A leucine near the C-terminus of the target, a DUF2513 domain-containing protein from Negativicutes, marks this largely helical site: framework and loop side chains of the starting nanobody gather around it. Every structure and binding verdict here comes from computation, with no experimental measurement behind it.

Target sequence: MKLNYDLIREILFKIEEISDGYTNYESQSFVEECFPEYPNNVVLYHLKYLRQSKLIEPMDSDWIIDLTPQGHEYLNNIRTDTAWSQVKTKIQPLGSVALSVVAEVAKSLALSKLGL

Starting nanobody: QVQLVESGGGSVQAGGSLRLSCAASGKLGDNYIVGWFRQAPGKEREGVAALMVFSRETYYADSVKGRFTVSLDNAKNTVYLQMNSLKPEDTALYYCAALRKGYGRGSDDDGLFYWGQGTQVTVSA

Here is the predicted structure of the unmutated complex.
Amino acid sequence: MKLNYDLIREILFKIEEISDGYTNYESQSFVEECFPEYPNNVVLYHLKYLRQSKLIEPMDSDWIIDLTPQGHEYLNNIRTDTAWSQVKTKIQPLGSVALSVVAEVAKSLALSKLGL
Amino acid sequence: QVQLVESGGGSVQAGGSLRLSCAASGKLGDNYIVGWFRQAPGKEREGVAALMVFSRETYYADSVKGRFTVSLDNAKNTVYLQMNSLKPEDTALYYCAALRKGYGRGSDDDGLFYWGQGTQVTVSA
């Protein structure tokens, strides 16, 4: 399935919003309650991708507890709509890329503001 | 709000070393990029080195790669710039800077810069 980077960003925001560090959310319930506008299989596909990318925890089950430290950093790199729009412009011609590439593009744009 | 205070500037002969320190009054959270800028007389201010607080990844201007090292001591809340093999062209006023990334989605603000007052580095031939 082609990655939807906007959906990935929305999923990470939702997990950040609802997480208390303790509560387990079942993935099917999370999808149905938080993303009813998407087909369930699309959101579940992206949740699997986020686990494999180590951005959400736990990585070895269908539960959702929290963002990982790496997930927080990824989201912070693309948090504002301005930053996200700039990143999408840079990644669009690259086709389908790993989230590590998206993160590096975002870091490069931030560093350019520091003259680096 | 974060306040930054630099120290460690001074005069040194070419080939020498200096270590700049930047004490932060507030915690430098994971959403910060910290770094050093410099401004030589009659030139524009330029970025020298930066460190991503979360990952500890470091970045350098080409002119200083291999000679300068930026680091962060979390316990002291202090950013360092170790400068080795100094050259006369490194003479400048050096600023500590912190960029806080992101406020929240829907914000058009890409973050806030906090600046120190600067510390002078003079490298004589």
């Amino acid at each position: 399935m082609k990655l939807n980077y906007d959906l990935i960003r929305e999923i990470l925001f939702k997990i950040e919003e609802i997480s208390d560090g303790y509560t387990n959310y079942e993935s099917q319930s999370f999808v149905e309650e938080c993303f009813p506008e998407y087909p369930n299989n699309v959101v579940l596909y992206h949740l699997k991708y986020l686990r494999q990318s180590k951005l959400i925890e736990p990585m070895d089950s269908d539960w959702i507890i929290d963002l990982t430290p790496q997930g927080h950093e990824y989201l912070n790199n693309i948090r504002t709509d301005t930053a996200w729009s700039q990143v999408k412009t840079k990644i669009q011609p690259l086709g389908s890329v790993a989230l590590s590439v998206v993160a590096e593009v975002a870091k490069s744009l931030a560093l350019s503001k520091l003259g680096l | 709000q974060v306040q930054l205070v630099e120290s460690g500037g001074g005069s040194v002969q070419a080939g020498g070393s200096l270590r700049l320190s930047c004490a932060a009054s507030g915690k430098l959270g994971d959403n910060y990029i910290v770094g050093w800028f410099r401004q030589a007389p009659g030139k524009e201010r330029e970025g020298v080195a930066a460190l991503m607080v979360f990952s500890r990844e470091t970045y350098y201007a080409d002119s200083v790669k291999g000679r300068f090292t930026v680091s962060l001591d979390n316990a002291k809340n202090t950013v360092y710039l170790q400068m080795n093999s100094l050259k006369p062209e490194d003479t400048a006023l050096y600023y500590c800077a912190a960029l806080r990334k992101g406020y929240g989605r829907g914000s058009d603000d890409d973050g806030l810069f906090y600046w120190g007052q600067g510390t002078q580095v003079t490298v004589s031939a």

Numbering runs sequentially along each chain, with no antibody scheme, making that leucine Leu114. Each edit is made to the parent, the best binder so far.

Step 1, Asp30Phe in CDR1, is disfavored by the calculation. The aspartate has no stable contact with the target, and with phenylalanine the complex cannot be modelled reliably. The contacts leave the cause open, and Asp30 stays.

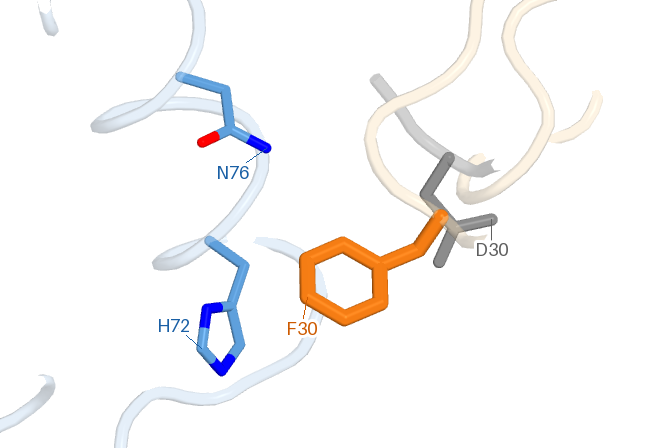
Asp30Phe near target His72 and Asn76, with the old side chain gray, the new one orange and target residues blue. These views use one predicted model apiece and draw its polar contacts as dashes; only those that persist from model to model count as bonds in the text.

Step 2, Met52Phe in CDR2, is predicted to bind far more tightly and becomes the parent. Methionine rests against target Lys107 and Leu111; phenylalanine keeps both and also reaches Ala110. A broad, rigid ring probably covers this nonpolar stretch of helix, including the lysine's hydrocarbon stem, better than a flexible chain does.

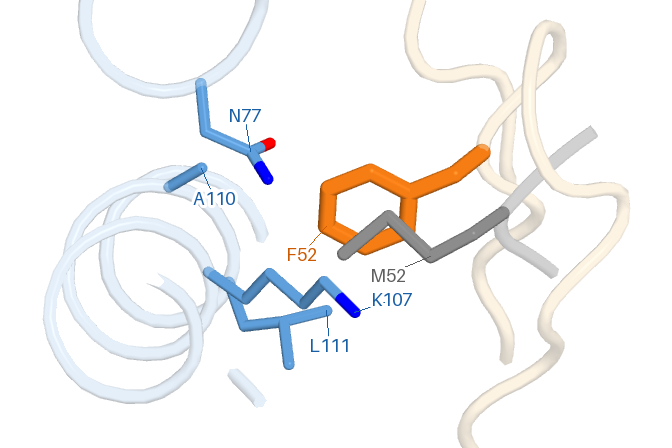
Met52Phe with target Asn77, Lys107, Ala110 and Leu111.

Step 3 makes Gly102Glu in CDR3, which the calculation strongly disfavors. The glycine only grazes target Arg79 and Thr80, and the glutamate variant finds no dependable binding position. Although the nearby arginine offers an opposite charge, the loop may need glycine's small size or backbone freedom. The edit is dropped.

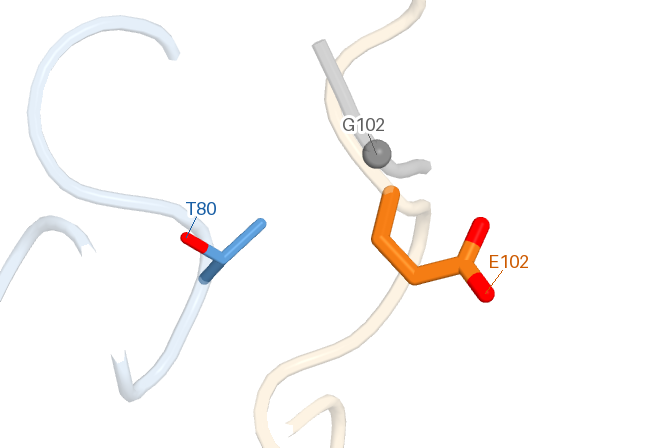
Gly102Glu beside target Thr80.

In step 4, Gly106Trp in CDR3 is predicted to bind more weakly and is set aside. Either residue just brushes target Asp81, so the large ring adds bulk without useful packing, a possible source of the penalty. A new hydrogen bond from binder Lys101 to target Asn77 does not compensate.

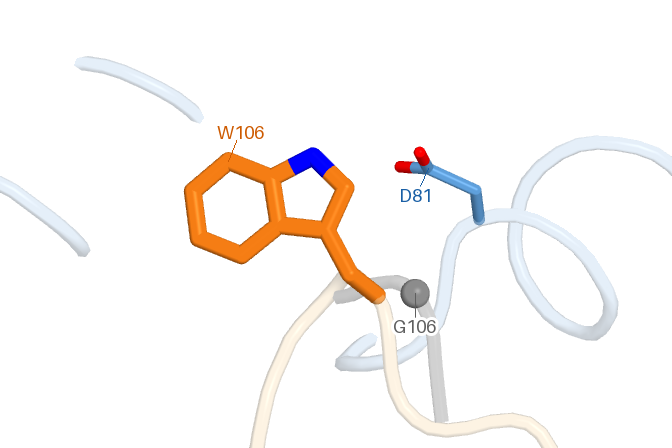
Gly106Trp beside target Asp81.

Step 5, Leu99Ile in CDR3, is heavily disfavored, so leucine remains. It lies against target Lys113, whereas the isoleucine variant cannot be placed with confidence. The two are equal in size, which suggests that branching next to the backbone disturbs the packing or the loop's shape.

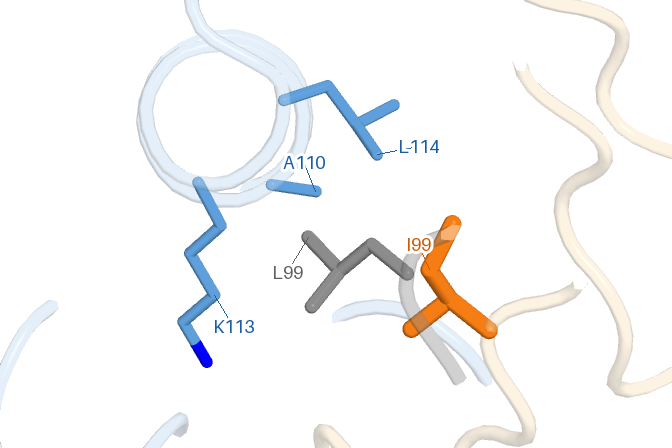
Leu99Ile with target Ala110, Lys113 and Leu114.

Step 6 brings Lys101Gln to CDR3; the calculation favors it, and it is carried forward. Lysine in the parent only skims target Asn76 and Asn77, while glutamine packs against the first and hydrogen-bonds to the second. A neutral amide that both donates and accepts hydrogen bonds plausibly suits these asparagines.

Elsewhere, binder Ala50 meets target Leu114, binder Tyr59 hydrogen-bonds to target Lys107, and binder Phe54 trades target Glu73 for Pro69. Binder Arg105 loses a backbone hydrogen bond with target Asp81. The benefit may therefore not be purely local.

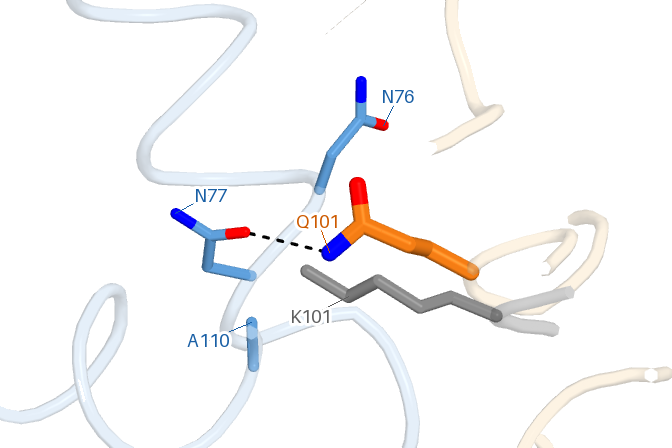
Lys101Gln with target Asn76, Asn77 and Ala110.

Step 7, Ser107Thr in CDR3, leaves predicted binding about the same, and the parent stands. Serine's backbone hydrogen bond with target Asp81 fades to a faint contact, and binder Asp110 comes off target Thr82. Neither interaction appears decisive.

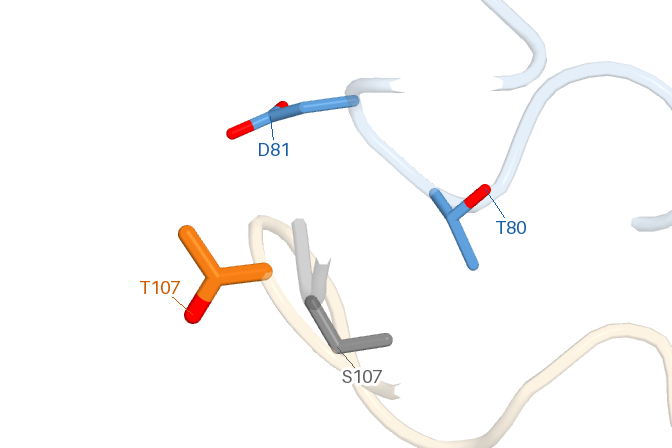
Ser107Thr near target Thr80 and Asp81.

In step 8, Gly106His makes no clear difference to the calculation and is not kept. Where glycine hardly engages the target, histidine hydrogen-bonds to its Arg9, Glu10 and Asp81 and leans on Phe13. Binder Arg105 also gains a salt bridge to target Glu17. The cost of stripping water from these polar groups may cancel what the new bonds offer.

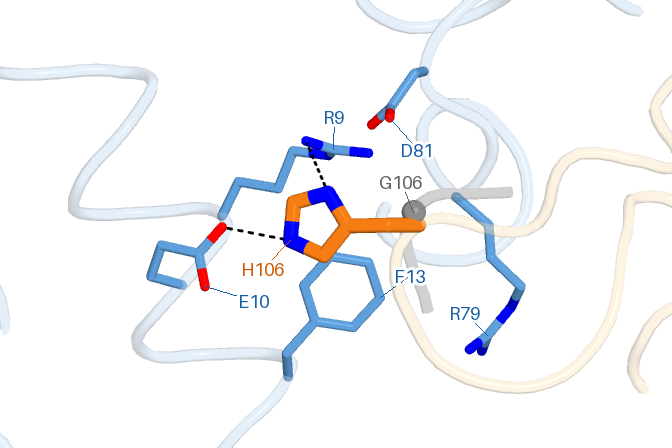
Gly106His among target Arg9, Glu10, Phe13, Arg79 and Asp81.

Step 9, Asp108Pro in CDR3, is neither favored nor disfavored, so Asp108 stays. Proline removes a negative charge close to target Asp81 and preserves the backbone hydrogen bond to target Thr82. The repulsion was perhaps mild to begin with.

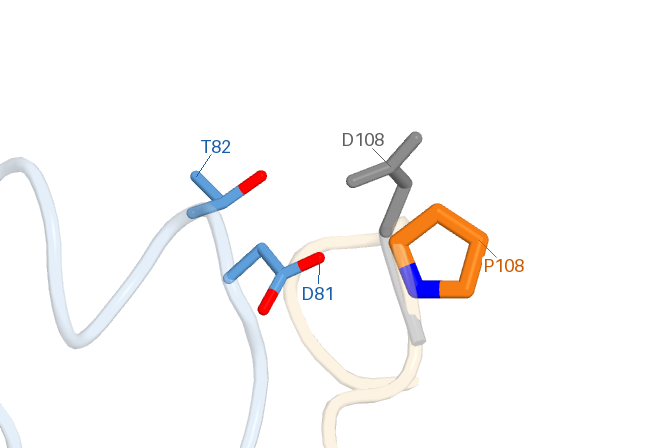
Asp108Pro beside target Asp81 and Thr82.

With Phe54Ala in CDR2, step 10 gives a design predicted to bind more tightly, the new parent. The ring sits on target Pro69 and His72; alanine sits on His72 and Glu73, and binder Ser55 now packs against that glutamate too. Removing bulk seems to let the loop settle closer to the helix.

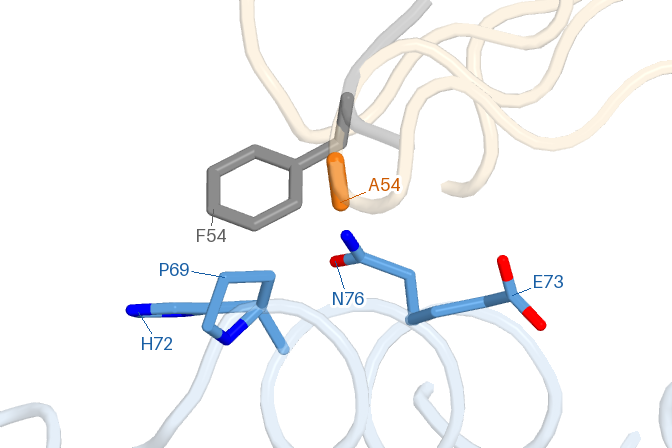
Phe54Ala with target Pro69, His72, Glu73 and Asn76.

Step 11, Ile33Ala in CDR1, comes out level in the calculation and is not adopted. Isoleucine's packing against target Leu114 dwindles to a light touch. Meanwhile binder Phe37 reaches target Gly115, and binder Asp108 is no longer close to the like charge of target Asp81, which may offset the loss.

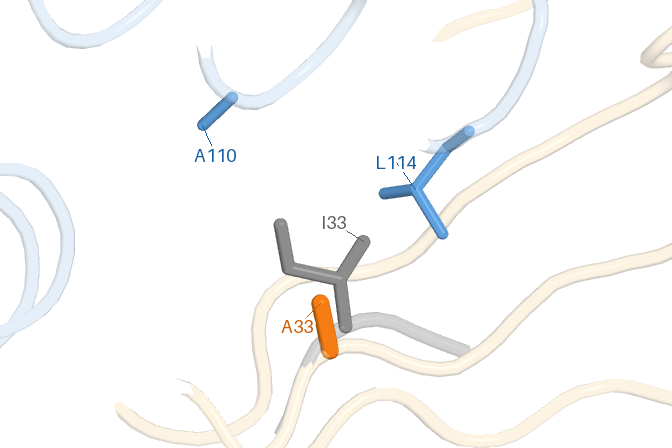
Ile33Ala near target Ala110 and Leu114.

Step 12 tries Gly106Gln, with predicted binding essentially unchanged and the parent retained. In this parent, glycine shares a backbone hydrogen bond with target Arg79; glutamine merely grazes target Asp81. Binder Gly104 also loses its bond to Arg79, while binder Arg105 and Asp110 gain hydrogen bonds to target Asp81 and Thr80, respectively. Binder Asp108 escapes repulsion from Asp81, but Arg105 nears the like charge of target Arg9. The loop appears to exchange one arrangement for a comparable one.

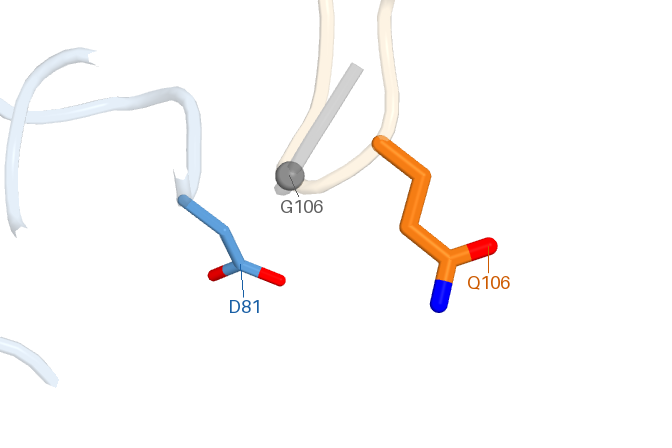
Gly106Gln beside target Asp81, with the old binder laid onto the new pose.

Step 13, Ser55Thr in CDR2, is favored by the calculation and joins the parent. Both residues pack against target Glu73 and hydrogen-bond to it, but threonine also reaches target Pro69 and Gln70. Its extra methyl group likely fills space along the helix while the hydroxyl keeps its partner.

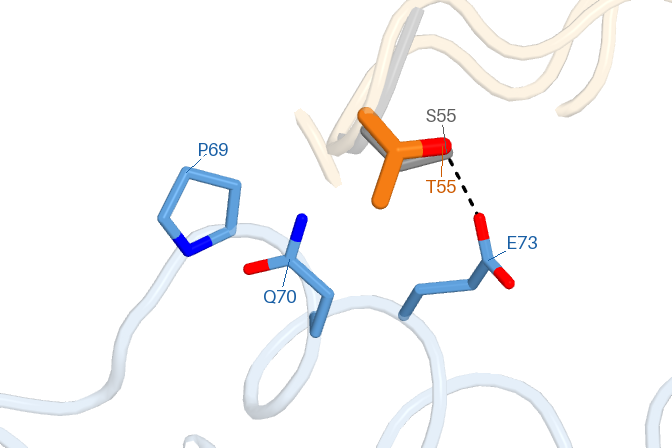
Ser55Thr with target Pro69, Gln70 and Glu73.

In step 14, Gly102Asn is predicted to bind more weakly and is discarded. Glycine lightly touches target Arg79, and asparagine adds only a faint contact with Thr80. Binder Gly104 loses its backbone hydrogen bond to Arg79, although binder Arg105 gains one with target Asp81. As with glutamate, a side chain here may distort the loop.

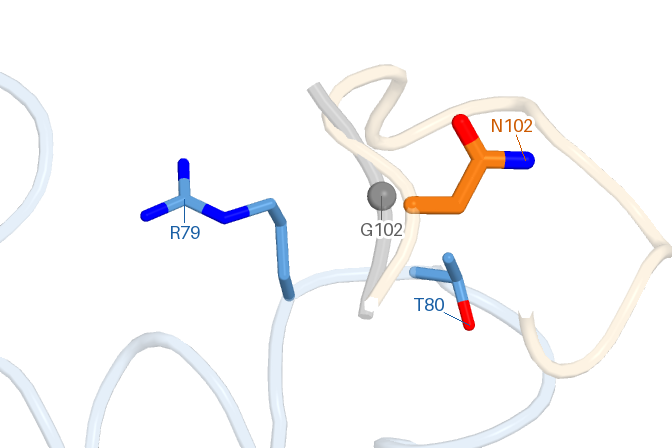
Gly102Asn near target Arg79 and Thr80.

Step 15, Thr55His, is predicted to bind far more weakly, so threonine stays. Histidine still lies against target Pro69, Gln70 and Glu73, but the hydrogen bond to Glu73 is gone. Serine and threonine both make that bond, suggesting that a short hydroxyl side chain has a geometry the larger ring cannot match.

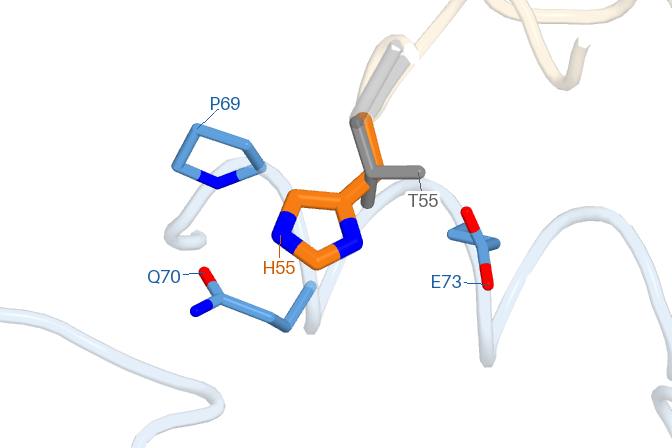
Thr55His with target Pro69, Gln70 and Glu73.

Step 16 introduces Gly102Tyr, which the calculation disfavors, leaving the parent in place. Tyrosine turns glycine's slight contact with target Arg79 into real packing, and binder Ser107 gains a backbone hydrogen bond with target Asp81. However, binder Gly104 loses its bond to Arg79, and binder Arg105 loses both its salt bridge to target Glu10 and its packing against Phe13. The local gain apparently costs the loop its wider fit.

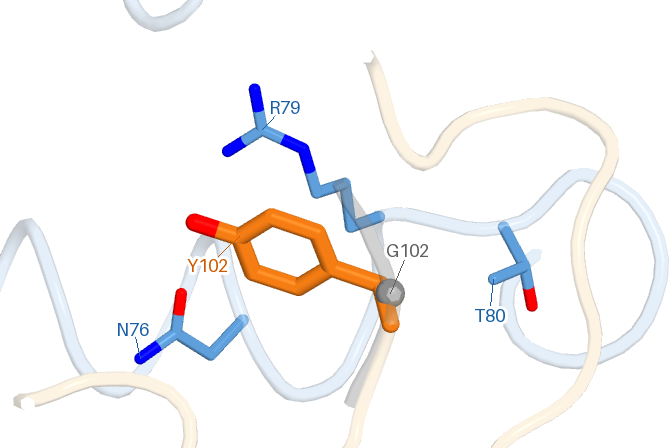
Gly102Tyr with target Asn76, Arg79 and Thr80.

Step 17, Tyr103Val in CDR3, has little effect on predicted binding and is not carried forward. Both side chains make only glancing contact with target Arg79, so the ring probably contributes little to the interface.

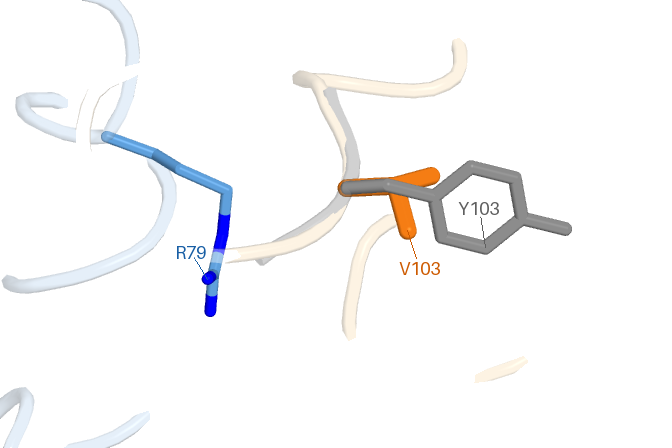
Tyr103Val beside target Arg79.

The best design overall is the parent from step 13, carrying Met52Phe, Phe54Ala, Ser55Thr and Lys101Gln. It is predicted to bind far more tightly than the starting nanobody, and its interface is modelled with confidence.

Final sequence: QVQLVESGGGSVQAGGSLRLSCAASGKLGDNYIVGWFRQAPGKEREGVAALFVATRETYYADSVKGRFTVSLDNAKNTVYLQMNSLKPEDTALYYCAALRQGYGRGSDDDGLFYWGQGTQVTVSA

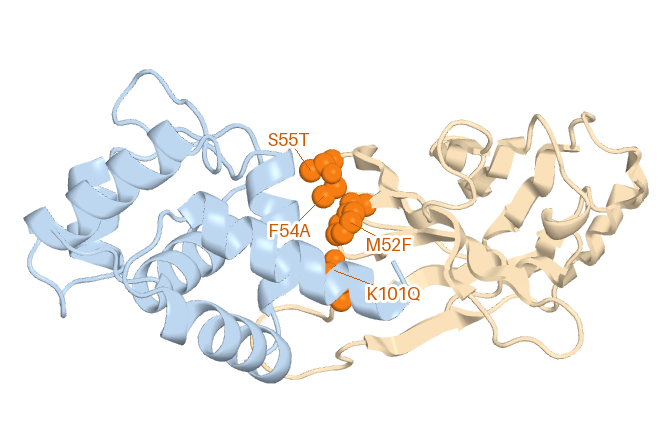
The whole final complex, with the target pale blue, the binder pale orange and side chains that differ from the start as orange spheres.

Against this target, the predictions favor a closely fitted CDR2: an aromatic ring at binder position 52 over target Lys107, Ala110 and Leu111, a small residue at 54 against target His72 and Glu73, and threonine at 55 to pack while hydrogen-bonding to Glu73. In CDR3 they favor leucine at 99 against target Lys113, a neutral amide at 101 for target Asn76 and Asn77, and glycine at 102.

In the final model, binder Ile33, Phe37 and Phe113 surround target Leu114, though alanine is tolerated at 33. Binder Glu57 and Tyr59 engage target Lys107, the binder's Gly104 backbone holds target Arg79, and binder Arg105 reaches target Glu10 and Phe13. Of these positions, only 33 is tested directly.

The predictions argue against side chains at binder position 102, isoleucine at 99, histidine at 55, phenylalanine at 30 and tryptophan at 106. Extra polar contacts around 106 bring no computed advantage on their own.